Nanobody substitutions at the surface of ComFB

The nanobody covers a largely helical surface of the bacterial competence protein ComFB, where exposed leucines lie among acidic side chains, glutamines and an arginine. The surface offers both nonpolar packing and partners for hydrogen bonds.

Target sequence: MESAGVHNYMEQLVLDQLRLHPDSHAMDVDSREDVACIALNQLAPRYIRHDVDMAFYMAPAEQELLEERVSMALQEAFDKVRSMPRHG

Starting nanobody (VHH): EVQLVESGGGLVQPGGSLTLSCAASGFTQSLSLMAWYRQAPGKKRELVAGIVNVTTKYYMDSVKGRFTISRDNAKNSVYLQMNSLRAEDTAVYYCAAAYSIYSPQFYWGQGTLVTVSS

Predicted starting complex, target first:
């Protein structure tokens, strides 16, 4: 899947947002990966070529909606991981 | 190579305001991650505010409601509006940027000093 610059834009958004999310900075790597998996499993994939103008794939308003959906999925994932008794 | 240049730091009284600016150049593709970090003497560098693309913004708890990050894609600039400044906001503020999570190296500016003091 990761050949020729084709990738899932939703995965990029989840990981980009997680990189800057303040709640992720207090988590270990395993917990951050759990958050990412939980969030991604709530989102339909959106495949794009990363070298092509995003306007080819979607209007700016749709880009904003996808970002908001990712933000909400991440918040729900954080809540789930925090509520689980995990020891690692 | 990506270069980031900060401006707007200075001395300000408690309760005052400052706007920090950061101009990006030398990039070869969109900089999806842009952020402001700060480092006070004796403390670790900490994320103050971040923006993913144009609309997704994050803030550390102590600055929520007082600081606003924004981005001008036409100028490839990122801004930090700082209002209701407090002594604990005194730090060197750094602009940071990255292309995306797939290129996780952050590029950093030289920093701009903000001093909040009577």
């Amino acid at each position: 899947m990761e050949s020729a610059g084709v990738h899932n834009y939703m995965e990029q958004l989840v990981l980009d947002q997680l990189r800057l999310h303040p709640d992720s900075h207090a988590m270990d790597v395993d917990s951050r990966e759990d958050v990412a998996c939980i969030a991604l499993n709530q989102l339909a994939p959106r495949y794009i070529r990363h070298d092509v103008d995003m306007a080819f794939y979607m209007a700016p308003a749709e880009q904003e909606l996808l970002e908001e959906r990712v933000s909400m999925a991440l918040q729900e994932a954080f809540d789930k991981v925090r509520s689980m008794p995990r020891h690692g | 190579e990506v270069q980031l240049v900060e401006s707007g730091g200075g001395l300000v009284q408690p309760g005052g305001s400052l706007t920090l600016s950061c101009a990006a150049s030398g990039f070869t593709q969109s900089l999806s991650l842009m952020a402001w970090y700060r480092q006070a003497p004796g403390k670790k560098r900490e994320l103050v505010a971040g923006i993913v693309n144009v609309t997704t913004k994050y803030y550390m708890d102590s600055v929520k409601g007082r600081f606003t990050i924004s981005r001008d894609n036409a100028k490839n600039s990122v801004y930090l509006q700082m209002n209701s400044l407090r002594a604990e906001d005194t730090a060197v503020y750094y602009c940071a940027a990255a292309y995306s999570i797939y290129s996780p190296q952050f590029y950093w500016g030289q920093g701009t000093l903000v001093t909040v003091s009577s």

Numbering runs sequentially along each chain and follows no antibody scheme. All structures here are computed, so every effect on binding is a prediction rather than a measurement.

At the start, the binder's CDR2 loop reaches from target Gln17 and Leu20 across to Glu64 and Glu67. CDR1 rests on target Asp16 and Leu20, and CDR3 covers target residues between His7 and Arg19. Each candidate is made from, and compared with, the best design so far, called the template.

Tyr58Phe removes the hydroxyl from a CDR2 tyrosine that hydrogen-bonds to target Gln17 and lies against Gln17, Leu20, His21 and Pro22. The candidate outperforms the starting design in silico and becomes the template. Phe58 keeps the packing without the hydrogen bond, and binder Val54 gains contact with target Gln63. The ring seems to matter more here than the hydroxyl.

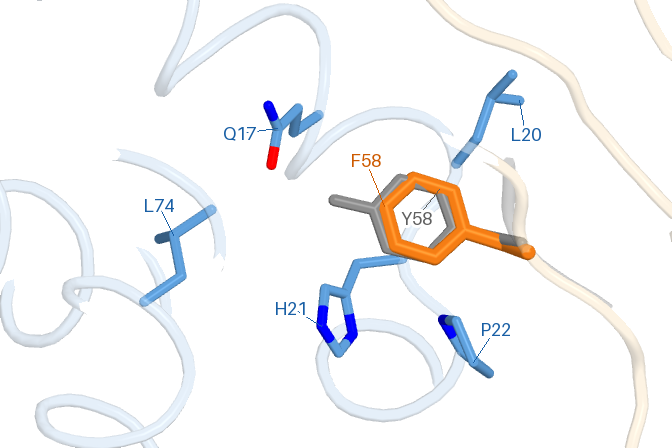
Tyr58Phe, with the old side chain in gray, the new one in orange, and target residues including Gln17, Leu20, His21 and Pro22 in blue. These views use one predicted model apiece and draw its polar contacts as dashes; the discussion ignores those that don't recur across predictions.

Val54Tyr, Thr55Asp and Tyr102Lys come together. In CDR2, Val54 touches target Gln63 and Glu64, Thr55 touches Glu64, and both backbones hydrogen-bond to Glu67. In CDR3, Tyr102 lies against target His7, Gln12 and His50. This candidate ranks far worse, with no reliable placement on ComFB. Putting an aspartate near the target's glutamates may contribute, though the effects cannot be separated.

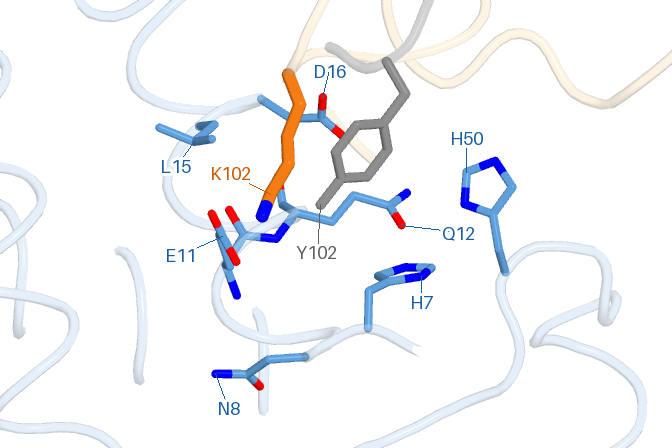
Tyr102Lys overlaid on the template's pose, near target His7, Gln12 and His50.

Ser32Lys changes a CDR1 residue that grazes target Asp16, while Thr55Asp and Tyr102Thr replace the residues beside target Glu64 and His7, respectively. The combination underperforms by a wide margin in silico, and its binding geometry is uncertain. As in the previous candidate, added negative charge in CDR2 and loss of the CDR3 ring are both plausible causes.

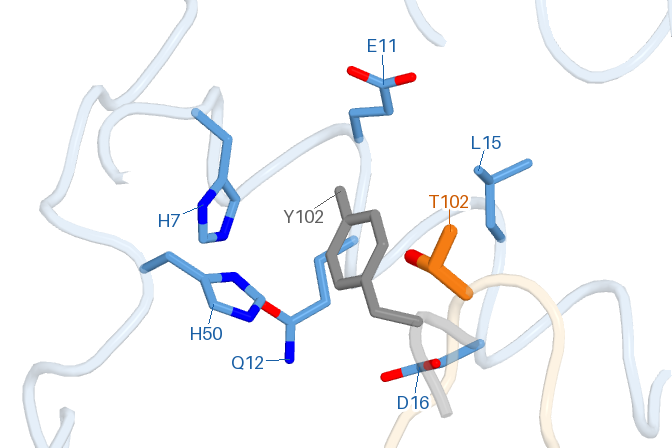
Tyr102Thr overlaid on the template's pose, with target His7, Glu11, Gln12 and His50.

Val52Thr alone swaps a methyl for a hydroxyl in a CDR2 side chain that sits against target Asp16, Gln17 and Leu20. It ranks far worse, and no dependable complex emerges. Since the shape hardly changes, a likely explanation is that, in this template's loop, the hydroxyl loses contact with water without finding a good partner.

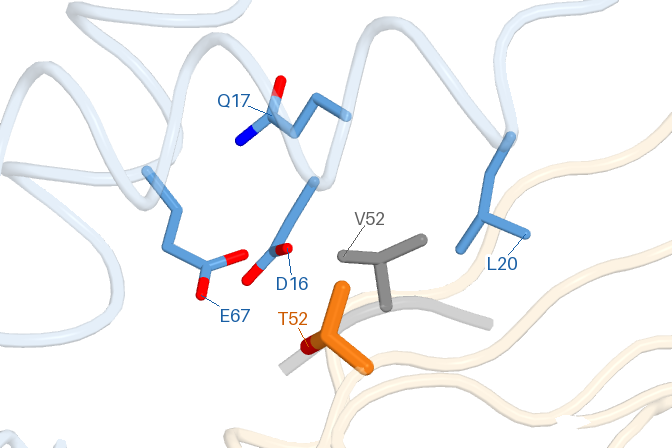
Val52Thr among target Asp16, Gln17, Leu20 and Glu67.

Asn53Met, Val54His and Ile101Arg span CDR2 and CDR3. Asn53 contacts target Leu13 and Glu67, and Val54 contacts Gln63 and Glu64. Binder Ile101 rests on target Leu15 and Arg19, with its backbone bonded to Asp16. The candidate ranks worse than the template. Met53 only brushes the target, His54 hydrogen-bonds to target Gln63, and Arg101 lies against target His7 instead, while binder Tyr102 loses target Gln12. New hydrogen bonds from binder Ser32 and Ser103 to target Asp16 and Arg19 apparently do not make up for the lost contacts.

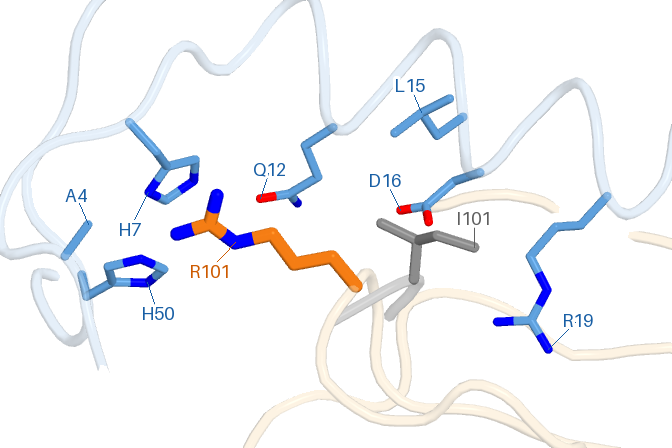
Ile101Arg with target His7, Leu15, Asp16 and Arg19.

Thr55Arg and Thr56Lys put positive charges in CDR2. Both threonines hydrogen-bond to target Glu67, and Thr56 also bonds to target Gln17. In silico the pair underperforms heavily, leaving the binder's position unresolved. The charges complement the nearby glutamates, but long, flexible side chains may be unable to preserve the close hydrogen bonding.

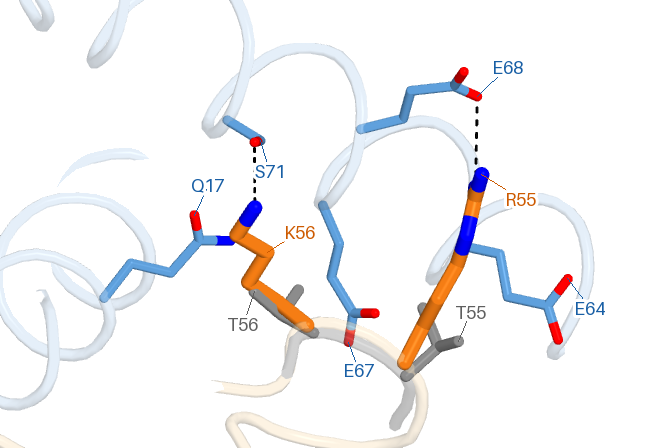
Thr55Arg and Thr56Lys near target Gln17, Glu64, Glu67 and Glu68.

Val54Gly removes the side chain that meets target Gln63 and Glu64, and Phe58Ser removes the ring over target Leu20, His21 and Pro22. The result ranks far worse and cannot be placed with confidence. Serine is probably too small and polar to replace the ring, although the glycine's share is unknown.

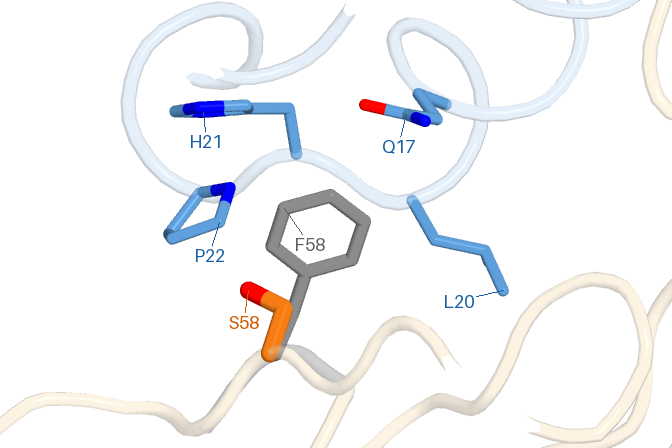
Phe58Ser overlaid on the template's pose, beside target Gln17, Leu20, His21 and Pro22.

Leu33Val shortens a CDR1 residue lying on target Asp16 and Leu20. With it come Val54Leu, next to target Gln63 and Glu64, and Tyr102His, next to target His7, Gln12 and His50. This set greatly underperforms the template in silico, with no trustworthy interface to inspect. Reduced coverage of target Leu20 is one possible cause among several.

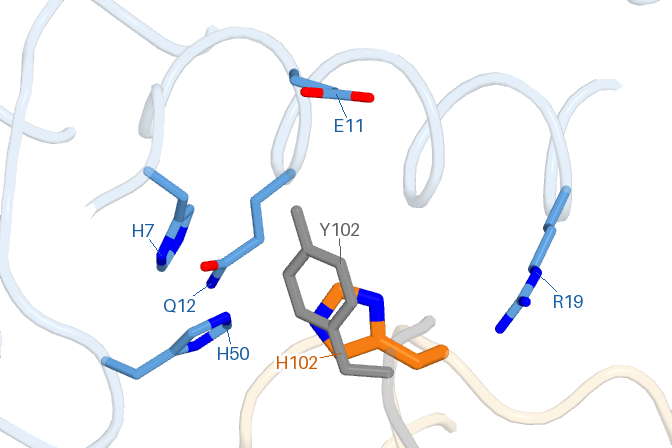
Tyr102His with target His7, Glu11, Gln12 and His50.

Asn53Ser, Phe58Asn and Tyr102Thr shrink side chains that contact the target around Leu13, Leu20 and Gln12, respectively. The candidate ranks far worse and has no well-defined binding mode. Giving up both aromatic rings may remove too much packing surface.

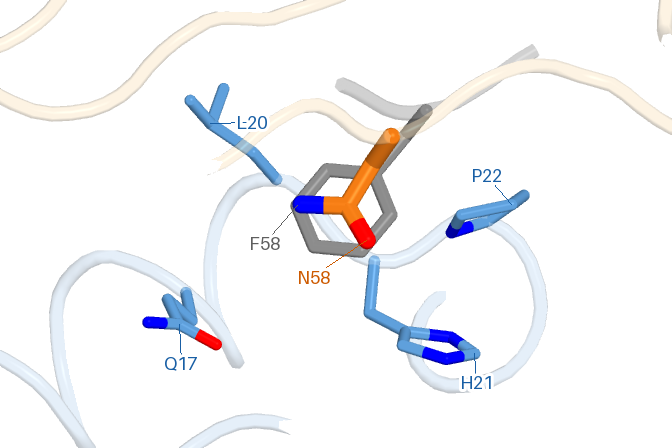
Phe58Asn facing target Gln17, Leu20, His21 and Pro22.

Ser32Ile, Thr56Tyr and Phe58Val alter, in turn, a light contact with target Asp16, hydrogen bonds to target Gln17 and Glu67, and the ring against target Leu20. Together they underperform severely in silico, and the modeled complex is unreliable. Tyrosine may be too bulky for the threonine's place, or valine too short for the phenylalanine's.

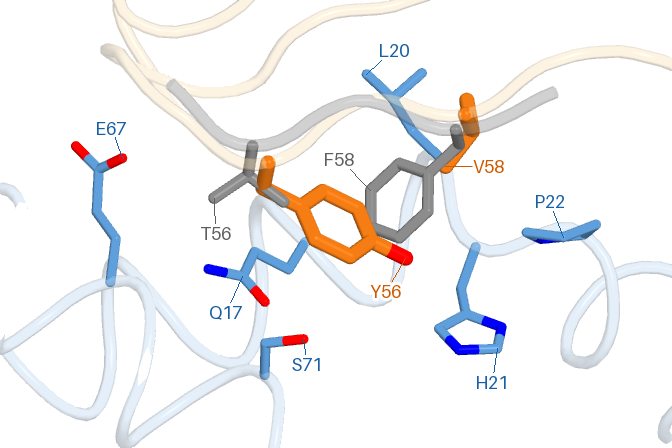
Phe58Val and Thr56Tyr with target Gln17, Leu20, Pro22 and Glu67.

Val52His and Phe58Leu change CDR2 residues that both touch target Gln17 and Leu20. The ranking is far worse, with no clear docking position. Histidine could crowd this shared patch, and leucine, although hydrophobic, lacks the flat face of a ring.

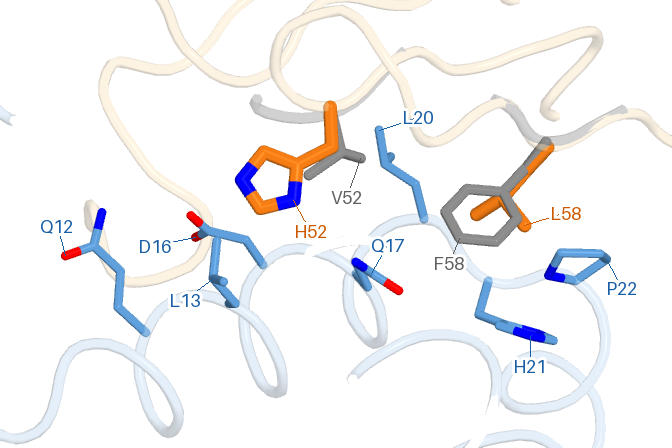
Phe58Leu and Val52His overlaid on the template's pose, near target Asp16, Gln17, Leu20 and His21.

Val52Thr and Phe58Ser act on that same patch, joined by Pro104Asp at a CDR3 residue whose backbone hydrogen-bonds to target Arg19. This candidate also ranks far worse, and its contacts cannot be assigned. Val52Thr alone has a similar outcome on this template, so little can be inferred about the aspartate.

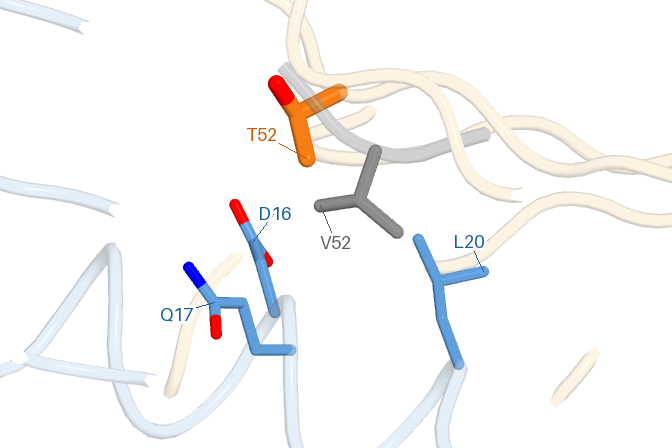
Val52Thr beside target Asp16, Gln17 and Leu20.

Asn53Ile, Thr55Ser and Ile101Ser replace the asparagine against target Leu13 and Glu67, the threonine against target Glu64, and the isoleucine against target Leu15 and Arg19. The candidate ranks better, and all three substitutions pass into the template. Ser101 keeps the backbone hydrogen bond to target Asp16 and adds bonds to that residue's side chain and to the target backbone at Leu15 and Asp16. Ile53 now meets target Ala55 and Gln63, and Ser55 adds a side-chain bond to target Glu67.

Elsewhere, the backbone of binder Ser30 bonds to target Asp53 and binder Ser100 touches target Gln12, while binder Val52 loses target Leu20 and binder Thr56 loses its bond to target Gln17. Small hydroxyl side chains plausibly suit these acidic sites, but no single substitution can take the credit.

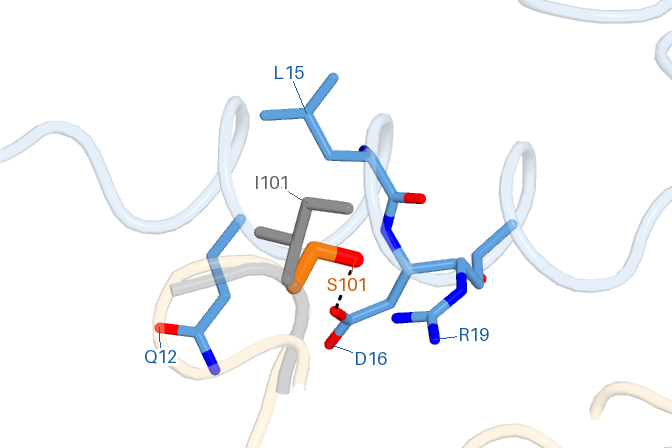
Ile101Ser with target Gln12, Leu15, Asp16 and Arg19.

Val54Gly and Ser101Val remove the side chain against target Gln63 and Glu64 and the hydroxyl bonded to target Leu15 and Asp16. The pair strongly underperforms the new template in silico. Gly54 retains only its backbone bond to target Glu67, and binder Ser55 loses its side-chain bond there. Val101 contacts target Gln12, Leu15 and Asp16 and keeps the backbone bond, but has nothing to replace the serine's hydroxyl, which is a likely source of the drop.

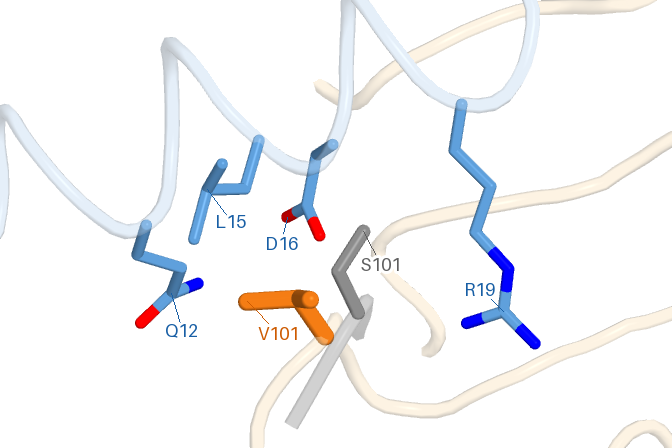
Ser101Val against target Gln12, Leu15, Asp16 and Arg19.

Ser55Gly, Ser101Ile and Tyr102Ser change the serines bonded to target Glu67 and Asp16, along with a tyrosine that now touches target His7, Glu11 and Gln12 and hydrogen-bonds to Glu11. This candidate ranks far worse, without a credible placement. Losing side-chain hydrogen bonds at several acidic sites at once could account for that.

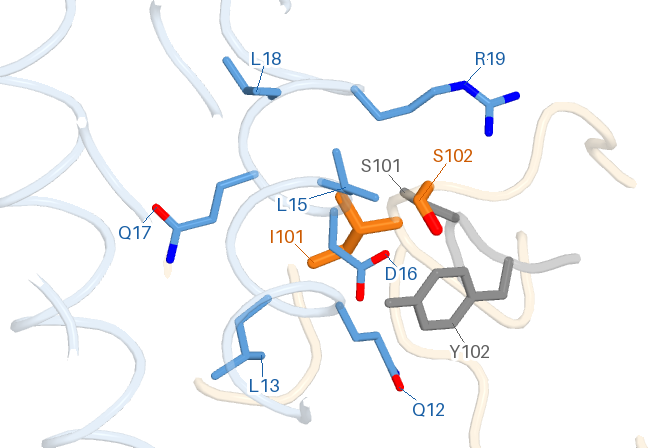
Ser101Ile and Tyr102Ser overlaid on the template's pose, near target Gln12, Leu15, Asp16 and Arg19.

Val52Thr and Val54Gly replace the CDR2 valines, one against target Asp16 and Gln17, the other against target Gln63 and Glu64. The candidate outperforms the template in silico and takes its place. Thr52 hydrogen-bonds to target Glu67 and Gly54 keeps its backbone bond there, while binder Ser55 loses its bonds to that glutamate and binder Thr56 loses its backbone bond. Glycine may let the loop adjust so that the new hydroxyl finds a partner. However, the template has also changed at positions 53, 55 and 101 since Val52Thr was tried alone, and those differences may matter too.

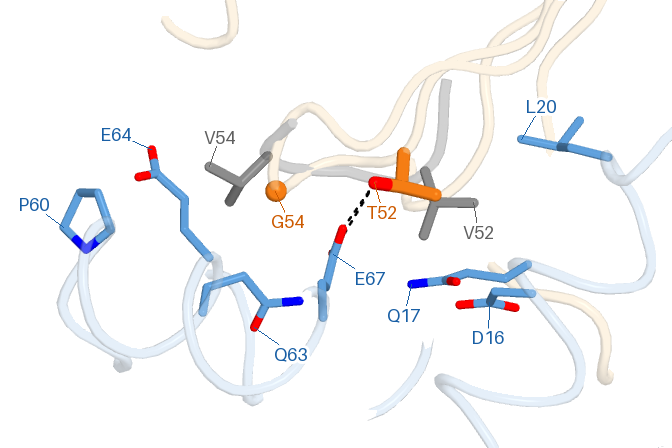
Val52Thr and Val54Gly with target Asp16, Gln17, Gln63, Glu64 and Glu67.

Met34Ala trims a CDR1 residue that only skims target Leu20. It ranks about the same, and the template keeps its methionine. Ala34 is just as peripheral, while binder Tyr102 gains contact with target Glu11 and the backbone of binder Pro104 bonds to target Arg19. The methionine side chain appears to add little to predicted binding.

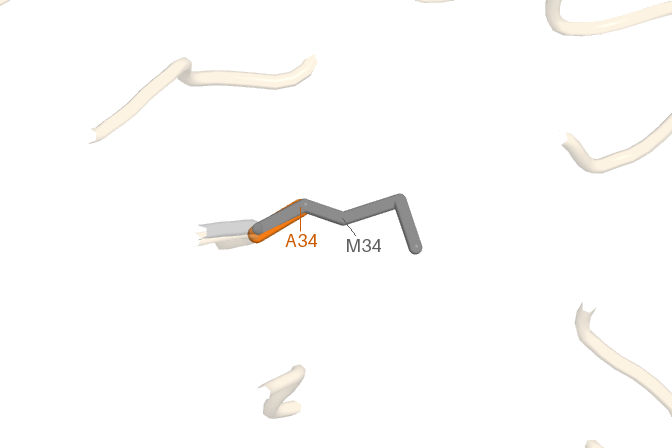
Met34Ala, with no target residue near enough to be drawn.

Thr52Lys and Thr56Asn replace CDR2 threonines that each hydrogen-bond to target Glu67. In silico this candidate underperforms by a large margin, and its orientation on the target is uncertain. Lysine could pair with a glutamate in principle, but the site probably favors the reach and geometry of short hydroxyl side chains.

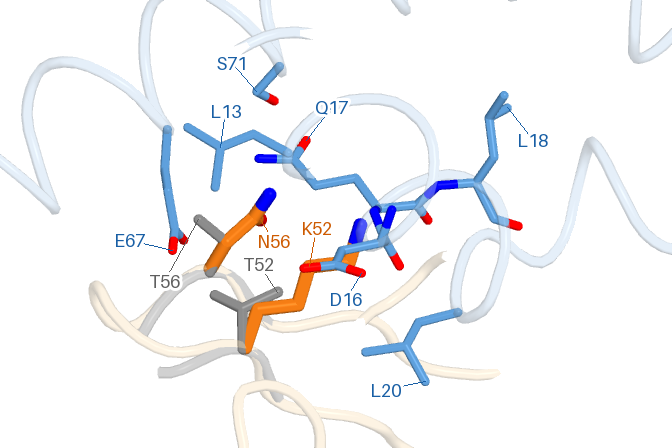
Thr52Lys and Thr56Asn overlaid on the template's pose, near target Asp16, Gln17 and Glu67.

Phe58Asn alone puts a small amide in place of the ring lying across target Gln17, Leu20, His21 and Pro22. It ranks far worse and yields no convincing complex. With nothing else changed, the loss belongs to this substitution, most likely because asparagine cannot supply the broad nonpolar contact.

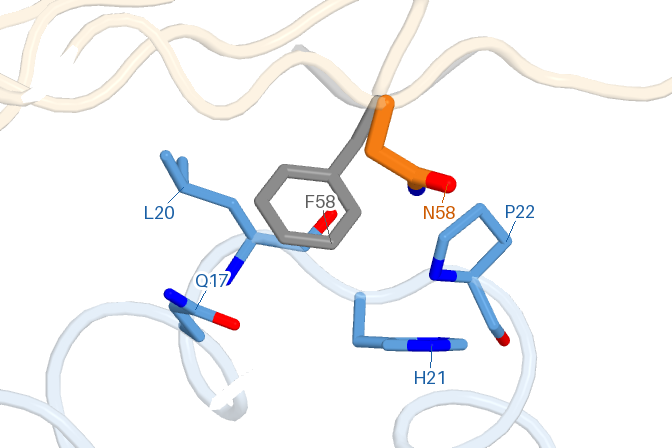
Phe58Asn overlaid on the template's pose, with target Gln17, Leu20, His21 and Pro22.

The best design overall carries Val52Thr, Asn53Ile, Val54Gly, Thr55Ser, Tyr58Phe and Ile101Ser. It ranks far better than the starting nanobody, and its interface is predicted with confidence.

Final sequence: EVQLVESGGGLVQPGGSLTLSCAASGFTQSLSLMAWYRQAPGKKRELVAGITIGSTKFYMDSVKGRFTISRDNAKNSVYLQMNSLRAEDTAVYYCAAAYSSYSPQFYWGQGTLVTVSS

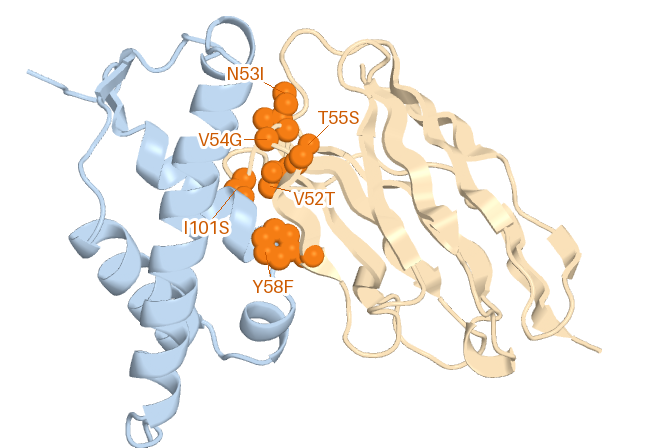
The whole final complex, with ComFB in pale blue, the nanobody in pale orange, and side chains that differ from the start as orange spheres.

Against ComFB, the predictions favor nonpolar cover around target Leu20. Binder position 58 does best with an aromatic ring, phenylalanine ahead of tyrosine, and binder Leu33 and framework Leu47 meet the same target leucine. Further packing comes from binder Ile53 on target Ala55 and Gln63, binder Phe106 on target Arg19, and binder Tyr102 on target Gln12. Every candidate that replaces Tyr102 ranks far worse, though each also carries other substitutions.

At the acidic sites, the predictions favor short hydrogen-bond donors. Binder Ser101 engages target Asp16 and the adjacent backbone, and binder Ser30 engages target Asp53. Binder Thr52, Thr56 and the backbone of Gly54 converge on target Glu67. These CDR2 residues are best treated as a set, since Thr52 and Gly54 each also appear in candidates that rank far worse.

The models argue against a small or nonaromatic residue at binder position 58. With less certainty, because the substitutions come in groups, they also disfavor aspartate at 55, long positive side chains at 52, 55 or 56, and giving up the hydroxyl at 101.